# Fitting an antibody to an ApaG domain

A tyrosine on one strand of our target, an ApaG domain from Verrucomicrobiota, meets both chains of the starting antibody Fv, VH and VL. All structures and binding effects here are a computational model's presumably reasonable estimates, and none is measured.

Target: MPLQFEQLPGLSVSVDQVLYLPHLQVPPEKPHPFAYYLSIHNHSDETVTIVGRKWIVTDEGGETLVVEGDGVVGEKPRLEPGQTFSYNSYHVIAEPSIATGTFFGKTSNGKAVYVRVPDFRLELPLV

Starting design: VH: QVQLVQSGAEVKKPGASVKVSCKGSGYTFTDNFMHWVRQAPGQRLEWIGEIYPKTGNTKYNQKFKGRVTLTVDISASTAYMELSSLRSEDTAVYYCARGGIGIAPDTMDIWGQGTLVTVSS VL: DVVMTQSPLSLPVTPGEPASISCRSSQSVLEEGWLNALNWYLQKPGQSPQLLIYGASNRASGVPDRFSGSGSGTDFTLKISRVEAEDVGVYYCMQSYQVPYTFGQGTKVEIK

Co-folded model of the target and the binder:
């Protein structure tokens, strides 16, 4: 049977800040860096360990960039009921985009769970 | 002007606790992580931990886990570091430092003046 | 933990001459394939540390052009093109790639 990830009531993500950092040195092909600040809130009755993430960054033309990996900022946060994990990281883009993210986790009894990030825009400031 | 102003020097005995305050002004207190760093006499800087005032989320250097507690009072724009079960090797200057914003969020762009904590019997 | 190693640990300099400080990390601090999570701080005598360089090579606001940072991955360099008397103090590199954040030993720059 395929592994199925389920939503966990009470597990949520807030997008705390999205910042354009025009002075940060970046790859030439993706000249626009953004910092994002996220918080993962465990308001469930279960202990959850976040084990991975997937990002889909979609530009105005519909072109997508997929970023996925283990953990979050080099960690696998273990969130007991009522705990929050907050962090920042970066996306670089060439054109205005929408970031769509998902975190994957396991409960203490081995249940596979996921939580979606509210979509957020990566917009260039007006000139 | 952005400032971090810390509480005054403390003298403690081994086994006691100390609570250092750090008041931020000139910026929106909940926008930035707050870091705590110490420096024992003649030694390198040592990161203790961080707190995100918006959520209260903390991360600690494992070296201090179980002895350090970071908290904030958002209404007073003040961060606190409490270190318990003090030992003589905890004698150091303790700094708060604001996580950067608008340049690179994982920097420490503004530092408090430091608080000397002396632990002696 | 990521171990940060600076060299030299003591750097006597003549005013007007260049200085160079090396910092090496025990593992790559290159985040997302492009961002070096490496910062430089100066602690002048009797003062709190101050940010000089972030992201390996970006000068913080108000930092003179004579300071420059370079490097990527595990090997980083801070250069002062012409040392001035006000540049004396201890220089630290710091990685912010992963918790716990860690500093190098410091390089004491002083006028000889």
């Amino acid at each position: 049977m395929p592994l199925q990830f389920e939503q966990l009531p009470g597990l949520s993500v807030s997008v705390d800040q999205v910042l354009y950092l025009p002075h940060l040195q970046v790859p030439p092909e993706k000249p626009h860096p953004f910092a994002y600040y996220l918080s993962i809130h465990n308001h469930s009755d279960e202990t959850v360990t976040i084990v991975g993430r997937k990002w889909i960054v979609t530009d105005e033309g519909g072109e997508t960039l997929v970023v996925e990996g283990d953990g979050v900022v080099g960690e696998k946060p273990r969130l007991e009921p009522g705990q929050t994990f907050s962090y920042n990281s970066y996306h670089v883009i060439a054109e205005p985009s929408i970031a769509t993210g998902t975190f994957f986790g396991k409960t203490s009894n081995g249940k596979a769970v996921y939580v979606r990030v509210p979509d957020f825009r990566l917009e260039l400031p007006l000139v | 002007q952005v400032q971090l102003v810390q509480s005054g020097a403390e003298v403690k005995k081994p086994g006691a606790s100390v609570k250092v305050s750090c008041k931020g002004s000139g910026y929106t207190f909940t926008d930035n992580f707050m870091h705590w760093v110490r420096q024992a006499p003649g030694q390198r800087l040592e990161w203790i931990g961080e707190i995100y005032p918006k959520t209260g989320n903390t991360k600690y250097n494992q070296k201090f886990k179980g002895r350090v507690t970071l908290t904030v009072d958002i209404s007073a724009s003040t961060a606190y570091m409490e270190l318990s079960s003090l030992r003589s090797e905890d004698t150091a200057v303790y700094y708060c430092a604001r996580g950067g914003i608008g340049i690179a969020p994982d920097t420490m762009d503004i530092w408090g003046q430091g608080t000397l904590v002396t632990v002696s019997s | 933990d990521v171990v940060m190693t600076q060299s030299p640990l003591s750097l006597p300099v003549t005013p007007g001459e260049p200085a160079s400080i090396s910092c090496r990390s025990s593992q790559s601090v290159l985040e997302e394939g492009w961002l070096n999570a490496l910062n430089w701080y100066l602690q002048k005598p009797g003062q709190s540390p101050q940010l000089l360089i972030y992201g390996a090579s970006n000068r913080a606001s108000g930092v003179p052009d004579r300071f420059s940072g370079s490097g990527s991955g595990t090997d980083f360099t801070l250069k002062i093109s012409r040392v001035e008397a006000e540049d004396v103090g201890v220089y630290y590199c710091m990685q912010s790639y992963q918790v716990p954040y860690t500093f190098g030993q410091g390089t004491k720059v002083e006028i000889k």

Numbering is sequential along each chain. Binder residues carry VH or VL, and all others belong to the target. The tyrosine is Tyr90, contacted by CDR-H3 and CDR-L1. CDR-H2 lies against Asp16, Tyr37 and the Thr84–Ser86 strand, while VL covers the loop around Leu24. Each round is compared with the reference, the best design so far.

## 1. VH P105F and VL L35S

When VH P105F and VL L35S are introduced, predicted binding declines sharply. VH Pro105 rests against Ala35, Tyr37 and Tyr90, and VL Leu35 against Leu24 and Tyr90. Phenylalanine may crowd the first patch while serine leaves the second uncovered, but the variant cannot be placed reliably enough to tell.

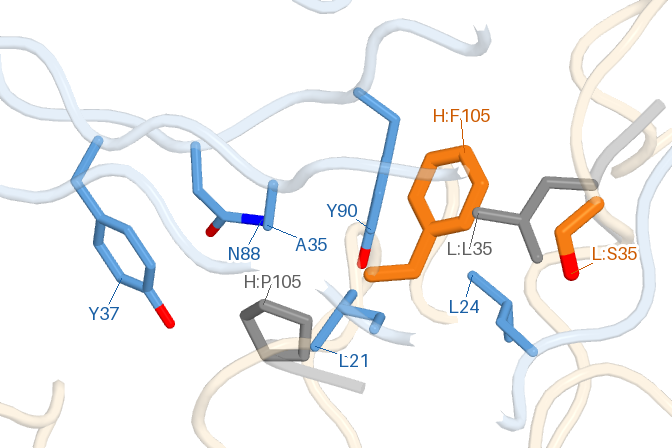
VH P105F and VL L35S are laid onto the reference pose near Leu24, Tyr37 and Tyr90, with old side chains gray, new ones orange and target residues blue. In every panel, a dashed line is a polar contact in that particular model; the discussion ignores those that don't recur across predictions.

## 2. VH N57P and VL N58D

If the binder undergoes VH N57P and VL N58D, the complex is expected to form far less readily. VH Asn57 hydrogen-bonds to the backbone of Thr84 and Ser86, whereas VL Asn58 only grazes His23–Gln25. No dependable arrangement emerges. Proline, rigid and unable to donate hydrogen bonds, is a plausible but unproven cause.

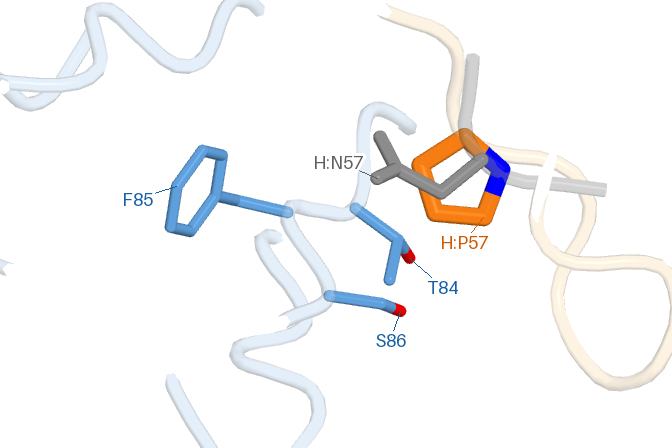
VH N57P is shown beside Thr84, Phe85 and Ser86.

## 3. VH Y52F and VL E31D

Against the reference, the VH Y52F and VL E31D variant loses on predicted affinity. VH Tyr52 lies against Asp16, Tyr37 and Ser86, but phenylalanine, lacking the hydroxyl, meets Gln17 instead. The shorter VL Asp31 retains Tyr90 and adds a hydrogen bond to Ser89. Elsewhere, bonds to Gln17 and Gln25 and packing against Leu19 disappear, suggesting a wider shift.

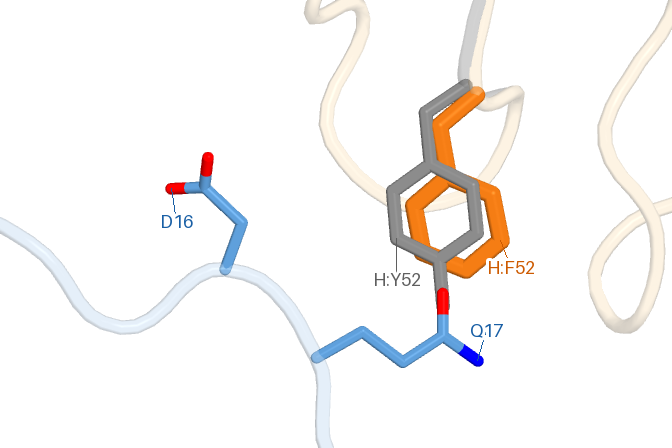
VH Y52F appears near Asp16 and Gln17, with the old binder laid onto the new pose.

## 4. VH Y52D and VH I101M

As a result of VH Y52D and VH I101M, computed affinity decreases greatly. The original residues cover Asp16, Tyr37, Ser86 and Leu19, and the variant's placement is uncertain. Trading an aromatic ring for a negative charge beside Asp16 could cause repulsion, though methionine near Leu19 may also contribute.

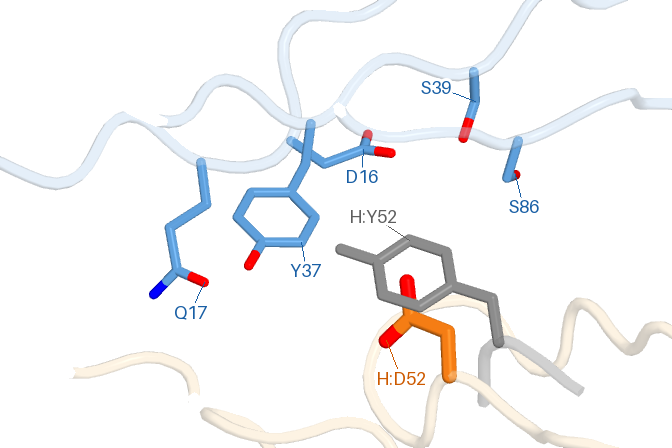
VH Y52D is shown with Asp16, Gln17, Tyr37 and Ser86.

## 5. VH K59Y

The VH K59Y variant is predicted to lose much of its affinity. VH Lys59 leans on Phe85 and hydrogen-bonds to the Ser86 backbone. The variant has no trustworthy pose, but a stiff, neutral ring probably cannot replace lysine's flexible reach and charged tip.

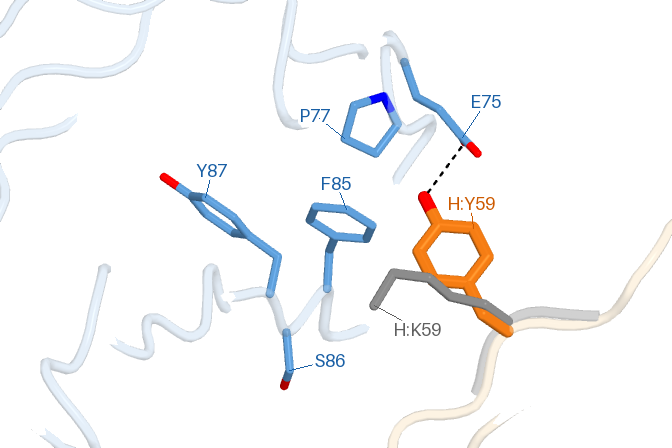
VH K59Y is shown among Glu75, Phe85 and Ser86.

## 6. VH G100A and VH D106N

Here VH G100A and VH D106N are examined, and modelled binding is enhanced. VH Gly100 hardly reaches Tyr37, whereas alanine bonds to it through its backbone. VH Asp106 hydrogen-bonds to Tyr90, and asparagine switches to Asn88. Alanine may steady the loop, and a neutral amide may suit this uncharged patch, but their effects cannot be separated. Both enter the reference.

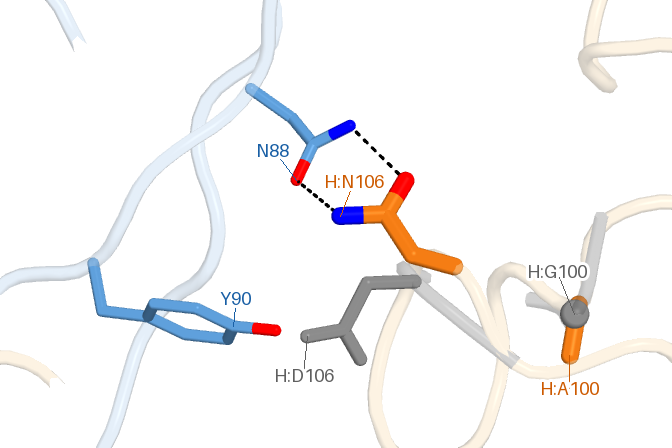
VH D106N and VH G100A appear with Asn88 and Tyr90.

## 7. VH F33L and VL E31F

When VH F33L and VL E31F are introduced, predicted binding improves. VH Leu33 gives up phenylalanine's contacts with Tyr37 and Ser86 and just brushes Asn88. VL Phe31 meets Tyr90 as glutamate does, but offers an aromatic surface. Meanwhile, VH Tyr52 gains a hydrogen bond to Gln17 and contact with Tyr37, and VH Pro105 reaches Asn88. The pair may let its neighbours settle more closely, and both mutations are carried forward.

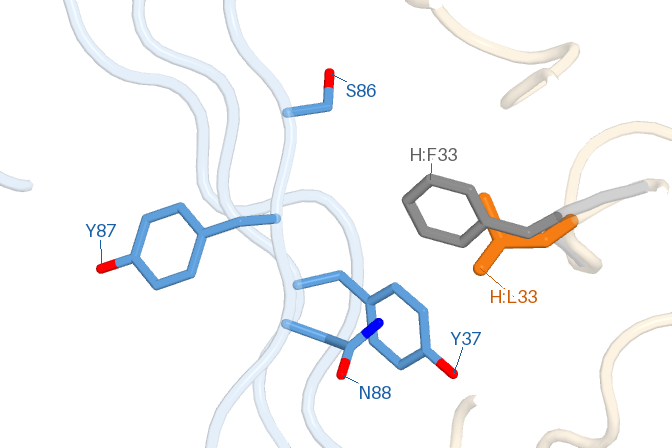
VH F33L is shown near Tyr37, Ser86, Tyr87 and Asn88.

## 8. VH D31S and VH P105L

With VH D31S and VH P105L, the complex is expected to form about as readily. VH Ser31 preserves the bond to Gln17, which uses the binder's backbone. VH Leu105 keeps proline's partners, adding Ser89 and a bond from its own backbone to Tyr90. These extra contacts bring no evident advantage, so the reference stays.

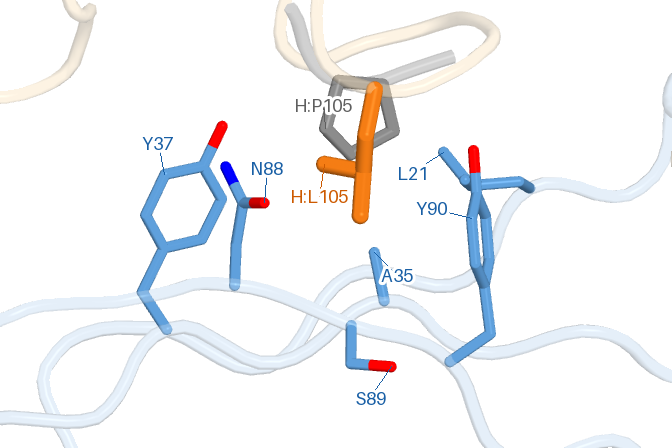
VH P105L is shown with Ala35, Tyr37, Asn88, Ser89 and Tyr90.

## 9. VL L35I and VL N58Y

Against the reference, the VL L35I and VL N58Y variant loses heavily on predicted affinity. VL Ile35 still meets Leu24 and Tyr90. VL Tyr58 turns a glancing contact into packing against Leu24 and Gln25, and bonds to the latter's backbone. However, VL Tyr54 loses Leu24, VL Ser57 its bond to Gln25, and VH Tyr52 its contact with Tyr37. The larger ring may displace its neighbours, although isoleucine's branching could also matter.

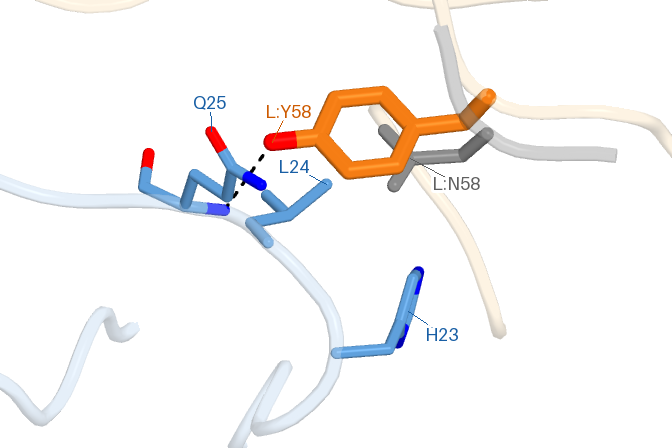
VL N58Y appears beside His23, Leu24 and Gln25.

## 10. VH Y52F and VH P105L

As a result of VH Y52F and VH P105L, computed affinity falls steeply. VH Leu105 repeats its round 8 contacts. VH Phe52 lies against Asp16, Gln17 and Tyr37, but loses Ser86 and the hydrogen bond to Gln17, and nearby CDR-H2 contacts reshuffle. Since round 8 tolerates the leucine, albeit with a different partner, suspicion falls on the missing hydroxyl.

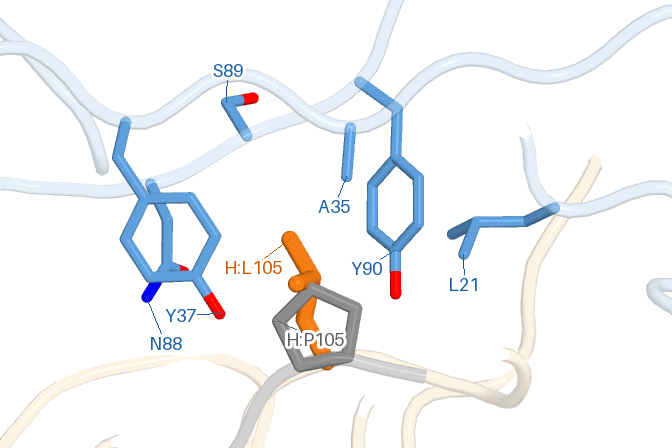
VH P105L is shown among Leu21, Ala35, Tyr37 and Tyr90.

## 11. VH Y52Q

The VH Y52Q variant suffers a large loss of predicted affinity. Glutamine only skims Asp16, Gln17 and Tyr37, all of which tyrosine engages. VH Lys54, VH Thr55 and VH Lys59 also lose contacts with Asp16, Ser86 and Phe85, respectively. A polar group without the ring is apparently insufficient.

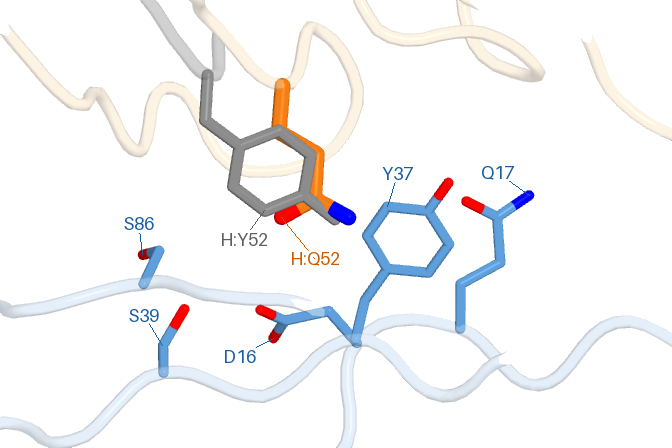
VH Y52Q appears with Asp16, Gln17, Tyr37 and Ser86.

## 12. VH I101M and VH P105W

Here VH I101M and VH P105W are examined, and modelled binding is greatly diminished. Methionine keeps isoleucine's contact with Leu19. Tryptophan retains Tyr90 but loses Ala35, Tyr37 and Asn88, and VH Lys59 loses its bond to Ser86. Together with round 1, this suggests that aromatic bulk fits poorly at VH 105, though neither round tests it alone.

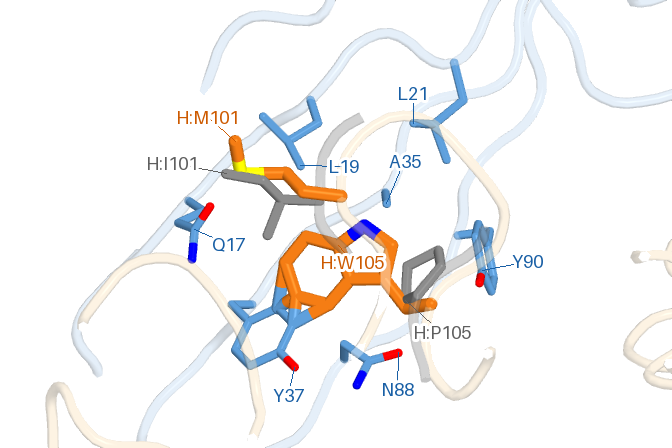
VH P105W and VH I101M are shown near Leu19, Ala35, Tyr37 and Tyr90.

## 13. VH N57S

When VH N57S is introduced, predicted binding improves. Serine keeps asparagine's packing against Ser86 and the bond to its backbone, but releases Phe85. VH Lys59 exchanges its Ser86 bond for a salt bridge with Glu75, while VH Lys54 loses its bond to the Asp16 backbone. The smaller side chain may free VH Lys59 to pair with the acid. This variant becomes the reference.

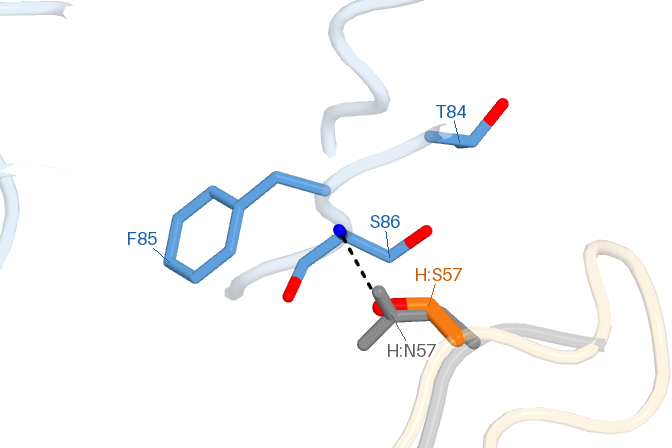
VH N57S is shown beside Thr84, Phe85 and Ser86.

## 14. VH Y52V and VH S57D

If the binder undergoes VH Y52V and VH S57D, the complex is expected to form much less readily. Aspartate preserves serine's contacts and adds Phe85. Valine retains only Ser86 among tyrosine's partners, and VH Lys54 leaves Asp16. The lost ring seems the likelier cause, but the added charge might contribute.

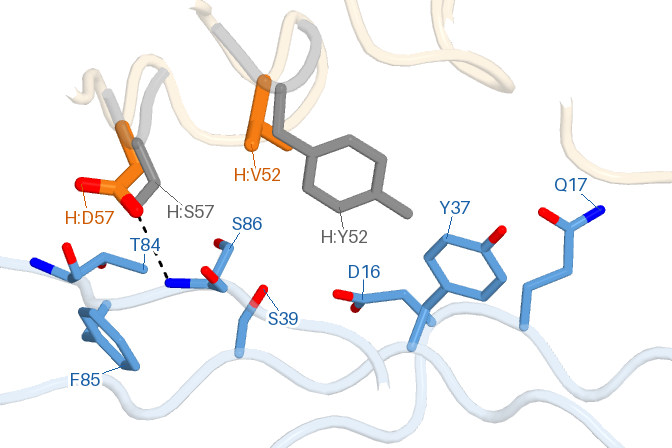
VH S57D and VH Y52V appear with Asp16, Tyr37, Phe85 and Ser86.

## 15. VH Y52V

The VH Y52V variant loses a great deal of predicted affinity. Valine again reaches only Ser86, while VH Asp31 loses Gln17, VH Lys54 loses Asp16, and VH Pro105 loses Ala35. This mutation alone is enough for a large decline, probably because valine is too short to span the strands.

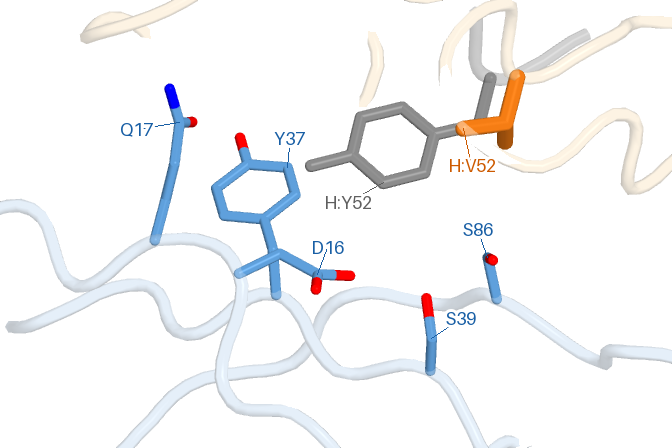
VH Y52V is shown near Asp16, Gln17, Tyr37 and Ser86.

## What the target wants

The best design comes from round 13 and is predicted to bind far better than the start. It carries VH F33L, N57S, G100A and D106N, together with VL E31F.

Final design: VH: QVQLVQSGAEVKKPGASVKVSCKGSGYTFTDNLMHWVRQAPGQRLEWIGEIYPKTGSTKYNQKFKGRVTLTVDISASTAYMELSSLRSEDTAVYYCARGAIGIAPNTMDIWGQGTLVTVSS VL: DVVMTQSPLSLPVTPGEPASISCRSSQSVLFEGWLNALNWYLQKPGQSPQLLIYGASNRASGVPDRFSGSGSGTDFTLKISRVEAEDVGVYYCMQSYQVPYTFGQGTKVEIK

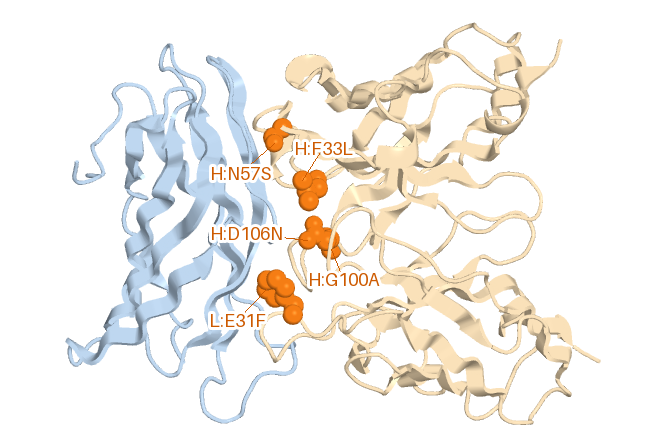
The final complex shows the target in pale blue and the binder in pale orange, with side chains that differ from the start as orange spheres.

The predictions most clearly favor tyrosine at VH 52, with its ring against Asp16, Tyr37 and Ser86 and a hydrogen bond to Gln17. Nearby, they prefer a small polar serine at VH 57 and a lysine at VH 59 that can reach Glu75.

Around Tyr90, they favor nonpolar cover from VH Pro105, VL Phe31 and VL Leu35, with leucine apparently tolerated at VH 105. VL Trp34 also makes broad contact there but is never varied. VH Ala100 with VH Asn106, and VH Leu33 with VL Phe31, are supported only as pairs.

The predictions argue against replacing VH Tyr52 or putting tyrosine at VH 59. Less directly, they disfavor proline at VH 57 and large rings at VH 105 or VL 58, where added bulk may cost existing contacts.